# Shaping a two-helix minibinder against YqfC

A tyrosine, with its broad ring and polar tip, stands out on a patch of strands and loops in sporulation protein YqfC from Clostridiaceae. Around it lie hydrophobic side chains, small polar ones and several acids. This patch is the target site for a 68-residue minibinder.

The target sequence, possibly one domain of the protein: MANKFDIPREAIEKIPKITIIGDEELTIENHGGILSFTDNEIRVKTCLGKMILKGRNFEIAYLSETTITVSGVFISFNLERRGDVDE

The starting binder: PEEEVEEQMRAMIREIARLARRLAELLERGDEENEEEIEETIRSIYALSRQFGRFYRRNMRRARRRQQ

Co-folded model of the target and the binder:
């Protein structure tokens, strides 16, 4: 029988962690799923908003429910914050 | 490795399925406002399916050998 007090889902969203190794490998931990994936652009959902990776020859090197590692030529990274302008 | 590869293939299939459901939703709403997103979703499904096929081909060779 579960004796722990489960925390509501909205209280457990983890902040994404991004690790970049040189210009050829990037890992996003605590992602919310792939929004789009092409050879030169990947968009990943997170609790902070969309993370947009631009580059070339992108391939998924590792994928799990919480982690995605992309290989290829990494050029830029942007975060589009969810729904907020100043607040 | 068999468990790790299977986990990755399962994760890829789950993402493909999510995109396919999204595509169906976009097609039901209307074409004009969603056309760009429809095309982007189609391309994403195609790209992930290519990687799944590569993973499957590379990692299912052992299963093929047992069928001889």
């Amino acid at each position: 029988m579960a004796n722990k007090f489960d925390i509501p889902r909205e209280a457990i969203e983890k902040i994404p962690k991004i690790t970049i190794i040189g210009d050829e490998e990037l890992t996003i931990e605590n992602h919310g799923g792939i929004l789009s994936f092409t050879d030169n652009e990947i968009r990943v959902k997170t609790c902070l908003g969309k993370m947009i990776l631009k580059g070339r020859n992108f391939e998924i090197a590792y994928l799990s429910e919480t982690t995605i590692t992309v290989s290829g030529v990494f050029i830029s990274f942007n975060l589009e914050r969810r729904g907020d302008v100043d607040e | 490795p068999e468990e790790e590869v299977e986990e990755q293939m399962r994760a890829m299939i789950r993402e493909i399925a999510r995109l396919a459901r999204r595509l169906a939703e976009l097609l039901e709403r209307g074409d004009e406002e969603n056309e760009e997103e429809i095309e982007e979703t189609i391309r994403s499904i195609y790209a992930l399916s290519r990687q799944f096929g590569r993973f499957y081909r590379r990692n299912m060779r052992r299963a093929r050998r047992r069928q001889q």

All structures and binding effects here are computed predictions, and none has been measured. The starting binder has no reliably modelled position on the target. Each design is made from the best design so far and compared with it.

## Design 1

Which way does binding move with A to H at position 11 and Q to L at position 51?

Downward, by prediction. Neither this design nor the start settles into a dependable pose, so contacts cannot explain the decline. The starting sequence is kept.

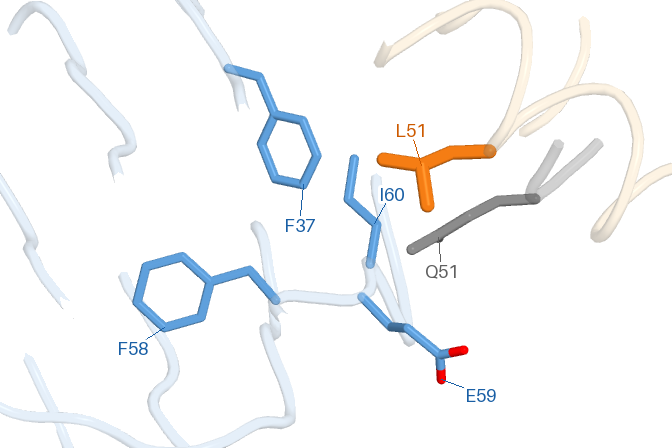
Q to L at position 51 near target F37, F58, E59 and I60, with the old side chain gray, the new one orange and target residues blue. Only one of the repeated predictions is pictured each time, with dashes for its possible hydrogen bonds; only those that persist from model to model count as bonds in the text.

## Design 2

Is Q to T at position 8 better, worse or a tie?

Far better in predicted binding, and a well-defined complex appears. On the binder's first helix, T8 rests against target Y62 and L63 and hydrogen-bonds to the L63 backbone. Threonine holds a methyl and a hydroxyl close to the helix, which probably suits this spot better than long, flexible glutamine. The substitution is carried forward.

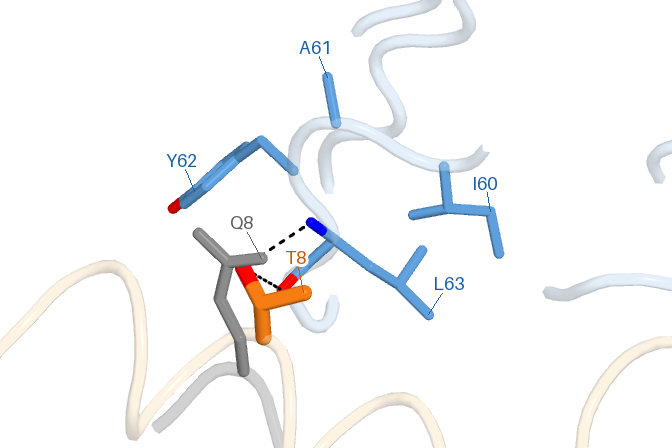
Q to T at position 8, with target I60, A61, Y62 and L63.

## Design 3

Will the target be bound less tightly after L to T at position 19?

Yes, less tightly, the prediction says. Binder L19, farther along the first helix, just brushes target I34 and L35, while threonine makes no lasting contact. It is probably too short and polar for these hydrophobic neighbors. Although other contacts shift, including a new salt bridge from binder R50 to target D39, leucine stays.

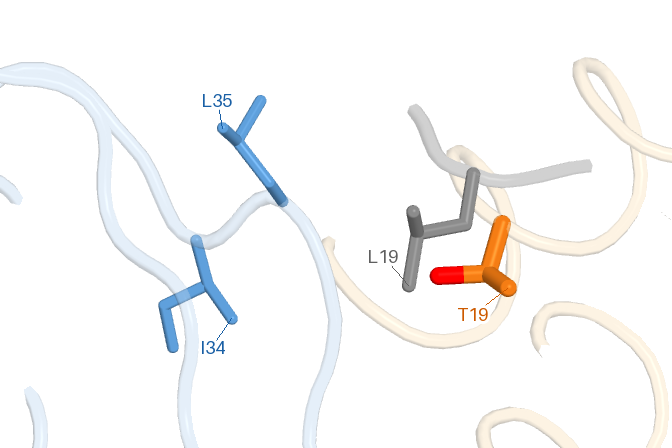
L to T at position 19, with target I34 and L35.

## Design 4

In which direction do E to T at position 15 and L to R at position 48 take binding?

Sharply downward in the model, and the pose becomes uncertain. Binder E15 had leaned on target I34 and hydrogen-bonded to its backbone, while L48, on the second helix, lay against target F37. A charge in that hydrophobic contact is plausibly costly, but either substitution could be responsible. Both are dropped.

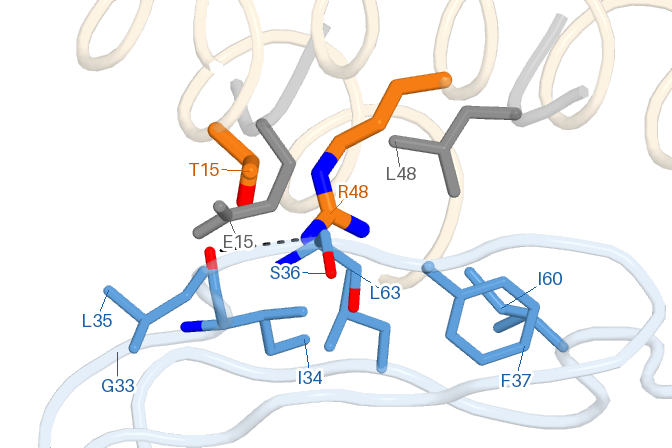
L to R at position 48 and E to T at position 15, with target residues including I34, F37, I60 and L63.

## Design 5

How does the pairing of E to K at position 40 and Q to P at position 51 rate?

Far worse for predicted binding, with no trustworthy pose. Binder E40 had a hydrogen bond to target S36 and a salt bridge to target R43. Binder Q51 lay against target F37 and E59 and hydrogen-bonded to the backbone of F58 and I60. Proline cannot make those side-chain bonds and tends to disrupt helices, while lysine reverses a charge. Neither is kept.

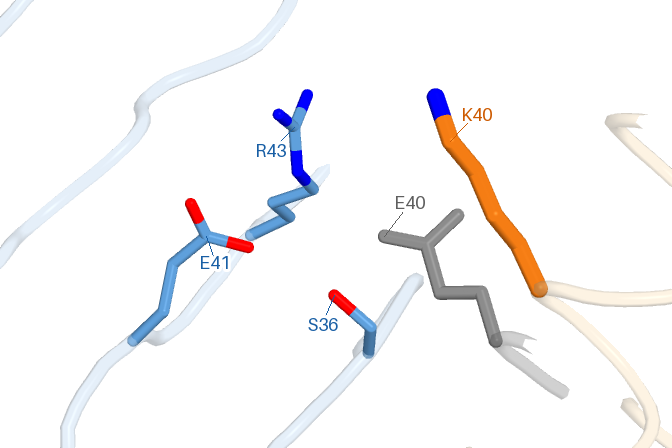
E to K at position 40, with target S36, E41 and R43.

## Design 6

Does the hold on the target loosen with E to K at position 40 and R to N at position 54?

No, it is predicted to be about equally tight. Binder K40 faces the like charge of target R43, and N54 gives up arginine's salt bridge to target E59. Both bridges seem dispensable, which points to proline as the likelier problem in design 5. Design 2 remains the best design so far.

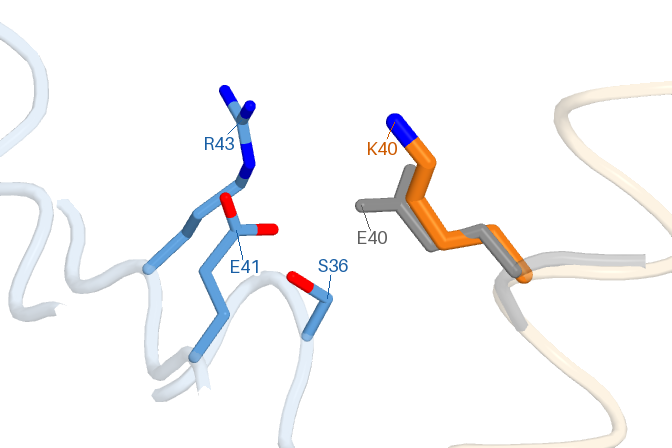
E to K at position 40, with target S36, E41 and R43.

## Design 7

Where does binding go with L to F at position 19 and S to T at position 44?

Upward, as modelled. Binder F19 sits firmly against target I34 and L35, which leucine only grazed. T44 keeps serine's contact with target S36 and its hydrogen bond to the F37 backbone, and now nestles against F37 too. Elsewhere, binder Q51 gains packing with target I60, while E15 loses its backbone bond. Fuller hydrophobic contact probably explains the gain, though the credit cannot be divided. Both substitutions are carried forward.

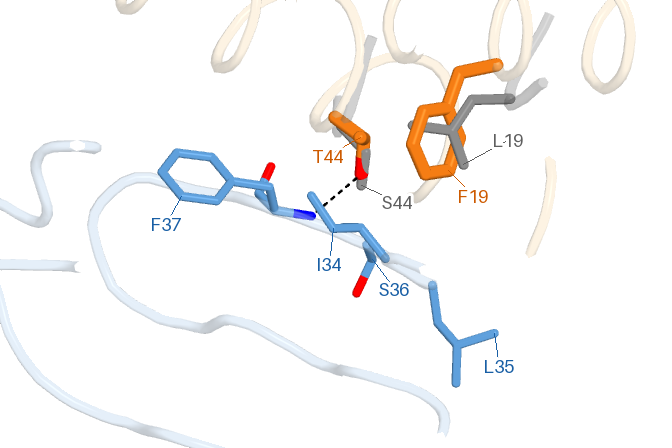
S to T at position 44 and L to F at position 19, with target I34, L35, S36 and F37.

## Design 8

Do E to K at position 7 and A to S at position 11 make a better design, a worse one or a tie?

A better one in predicted binding. Binder E7 had hydrogen-bonded to target Y62, whereas K7 only skims Y62, L63 and S64. Alanine at binder position 11 lay against target L63 and S64, and serine keeps the L63 contact while adding a hydrogen bond to its backbone. That bond may outweigh the losses, but neither substitution is tested alone. Both are carried forward.

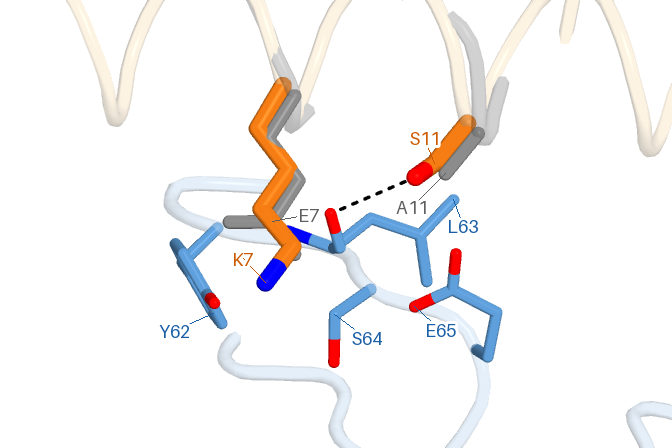
E to K at position 7 and A to S at position 11, with target Y62, L63, S64 and E65.

## Design 9

Is the target held less tightly after R to D at position 43 of the binder?

No, about as tightly, by prediction. Both side chains merely graze target F37 and T38 from the second helix, so charge seems to matter little here. Arginine stays.

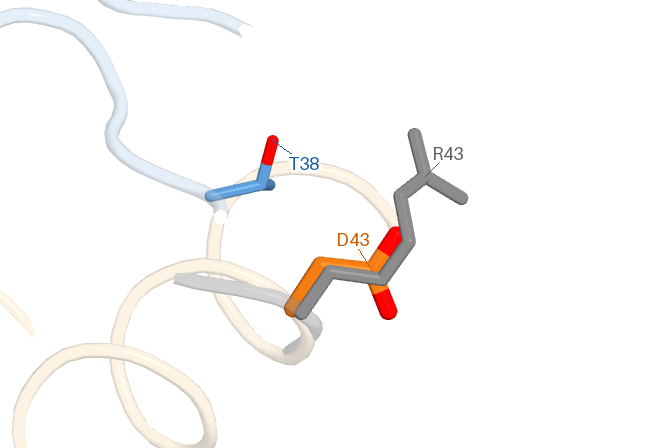
R to D at binder position 43, with target T38.

## Design 10

Which way do R to L at position 22 and A to L at position 47 shift binding?

Steeply downward in the prediction. Binder position 22 has no lasting target contact either way. A47 fits against target F37 and T38, but leucine keeps only T38. Binder T44 also loses its packing and hydrogen bond with F37, and E40 its salt bridge. The larger side chain at 47 probably pries the helix away, though it is not tested alone. The pair is dropped.

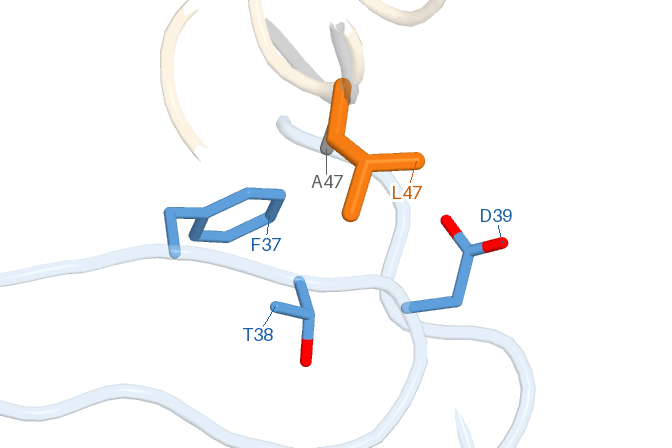
A to L at position 47, with target F37, T38 and D39.

## Design 11

What is the verdict on T to W at position 44 with R to H at position 58?

Far worse in computed binding, with no dependable pose. Tryptophan is probably too bulky for binder T44's place against target S36 and F37, and it lacks the hydroxyl for the backbone bond. Histidine also removes the arginine that paired with target E59, so the cause may be shared. Neither is kept.

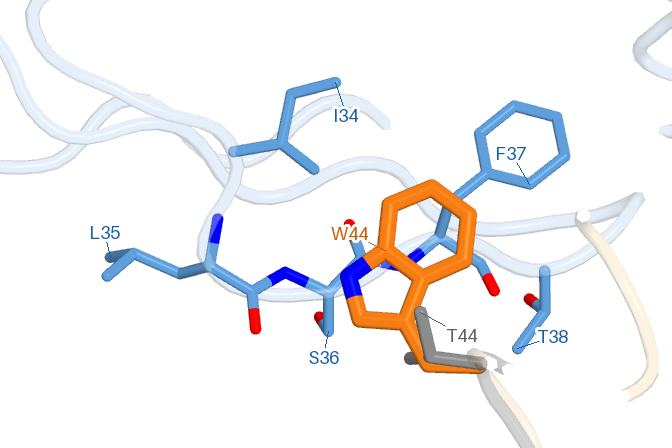
T to W at position 44, laid onto the earlier design's pose, with target I34, L35, S36, F37 and T38.

## Design 12

Will binding be looser with E to F at position 15 and T to I at position 44?

Yes, it is predicted to be much looser. Binder F15 lies against target L63, S64 and E65, where glutamate only brushed I34 and L63. I44 meets target I34 and S36 but loses both packing and the hydrogen bond with F37. Binder R18 and F19 also let go of I34. The new contacts apparently cannot replace the old ones, and both substitutions are dropped.

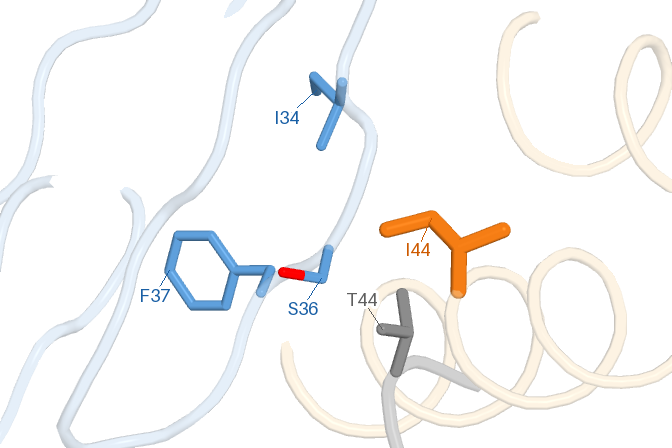
T to I at position 44, with target I34, S36 and F37.

## Design 13

Does E to A at position 4 move binding up or down?

Neither way to any real extent, in the model. Near the start of the binder's first helix, alanine rests on target Y62 as glutamate does, suggesting that the contact needs no charge. Glutamate stays.

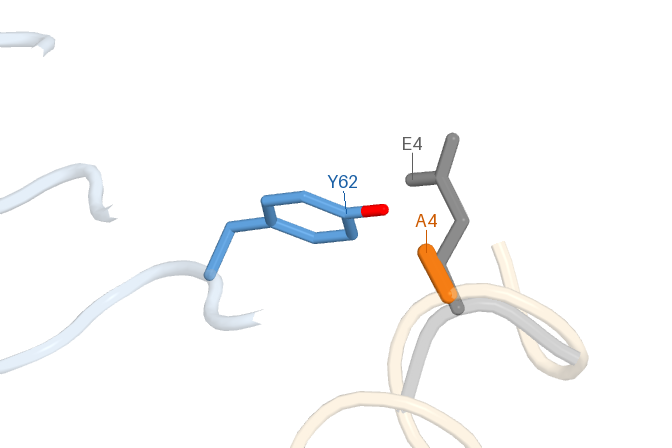
E to A at position 4, with target Y62.

## Design 14

Are E to Y at position 15 and F to A at position 19 better, worse or level?

Worse for predicted binding. Binder Y15 improves on glutamate's faint contacts, lying against target I34 and L63 and hydrogen-bonding to the I34 backbone. However, A19 no longer reaches I34 or L35, binder R18 loses its bond to I34, and T44 its packing against target F37. Losing the ring at 19 is a plausible cause, in keeping with design 3. The pair is dropped.

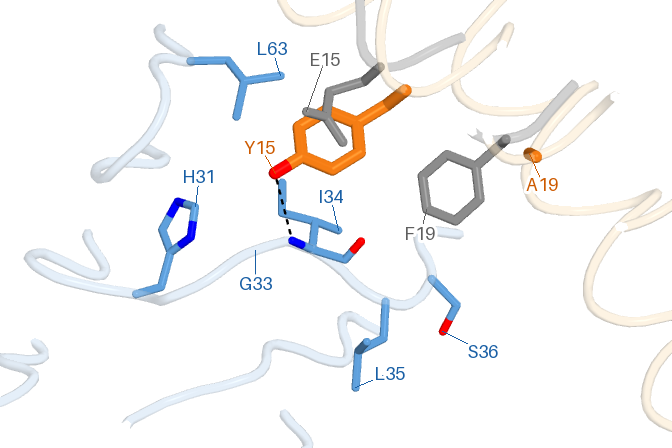
E to Y at position 15 and F to A at position 19, with target residues including I34, L35 and L63.

## Design 15

Is the target bound less tightly after E to S at position 15?

Yes, less tightly, as computed. Binder E15 lightly touches target I34 and L63, and serine retains only the touch on L63. So small a difference in contacts does not explain the result well. Glutamate stays.

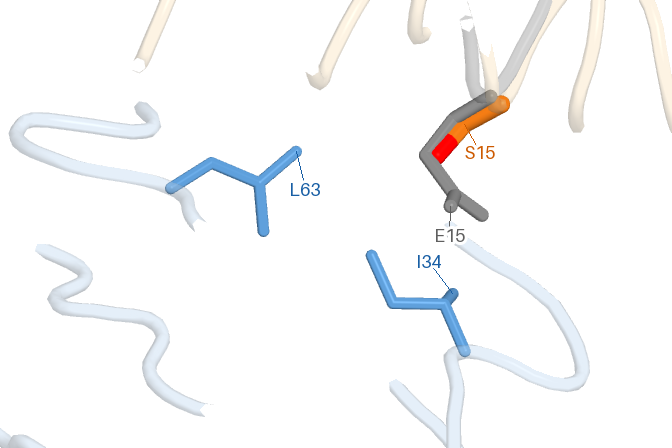
E to S at position 15, with target I34 and L63.

## Design 16

In which direction does binding go with M to G at position 12 and E to S at position 40?

In neither, with predicted binding about the same. Glycine gives up binder M12's contact with target I60, but binder F52 now meets I60 and L63, perhaps compensating. S40 only grazes target S36, losing both the salt bridge to target R43 and the repulsion from E41, which may partly cancel. Neither substitution is kept.

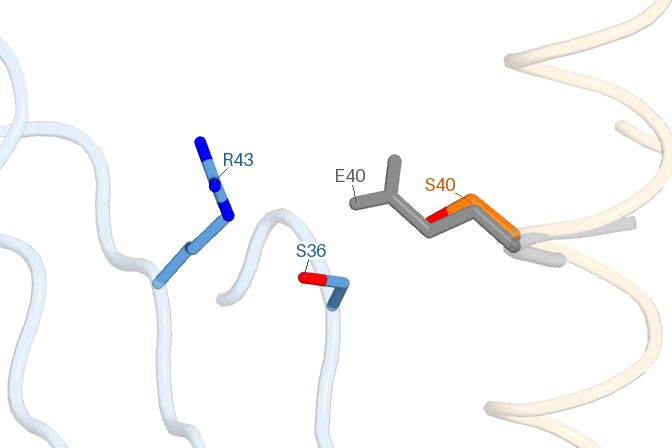
E to S at position 40, with target S36 and R43.

## Design 17

Is A to G at position 47 a gain, a loss or a tie?

A loss of predicted binding. Binder A47 fits against target F37 and T38, whereas glycine hardly reaches F37 and favors a helix less. Together with design 10, this suggests a space about the size of a methyl group. Alanine stays.

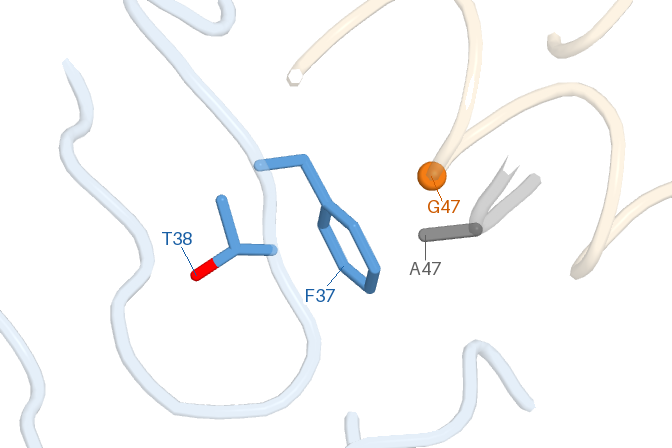
A to G at position 47, with target F37 and T38.

## Design 18

Does the grip on the target slacken with F to L at position 19 and R to I at position 50?

Yes, it is predicted to slacken. Binder L19 only brushes target I34, where phenylalanine covered I34 and L35. I50 gives up arginine's faint contact with target D39, and binder Q51 loses its packing against I60. The result fits a preference for the ring at 19, though position 50 may contribute. Neither substitution is kept.

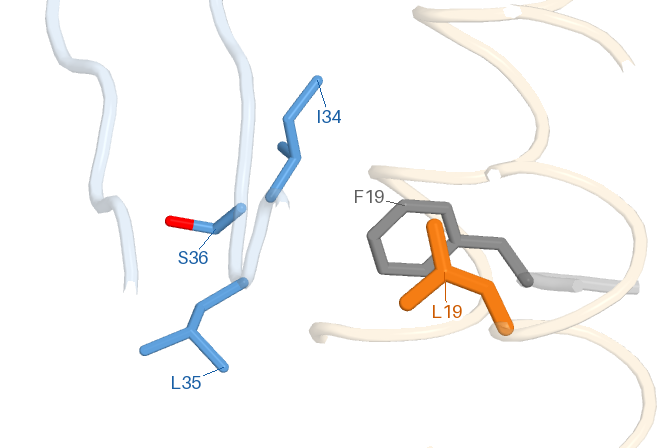
F to L at position 19, with target I34, L35 and S36.

## The final design

Design 8 is the best overall, with a confidently modelled interface and far better predicted binding than the start. It carries K7, T8, S11, F19 and T44.

Its sequence: PEEEVEKTMRSMIREIARFARRLAELLERGDEENEEEIEETIRTIYALSRQFGRFYRRNMRRARRRQQ

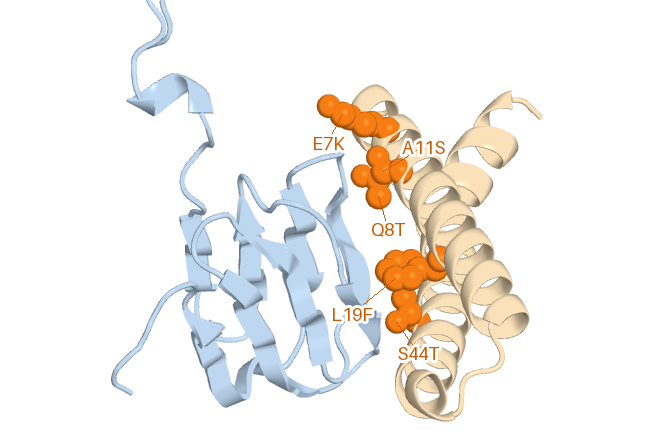
The final complex, with the target pale blue, the binder pale orange and side chains that differ from the start as orange spheres.

## What this target wants from a binder

The predictions favor side chains that hydrogen-bond to the target's exposed backbone while fitting against its hydrophobic residues. On the binder's first helix, T8 and S11 do this at target L63, with T8 the clearest single gain. A large hydrophobic residue, phenylalanine, is preferred at 19 to cover target I34 and L35, while binder R18 bonds to the I34 backbone. Glutamate is favored at 15, for unclear reasons.

On the second helix, the favored side chains surround target F37: threonine at 44 for its backbone bond, alanine at 47 for a close fit, leucine at 48 for packing, and glutamine at 51 to reach the backbone of target F58 and I60. Apart from position 47, this evidence comes from paired substitutions.

Binder positions 4, 12, 40, 43 and 54 appear tolerant, and the salt bridges from 40 and 54 seem optional. The predictions argue against small residues at 19, bulk at 44 or 47, glycine at 47, a charge at 48 and proline at 51.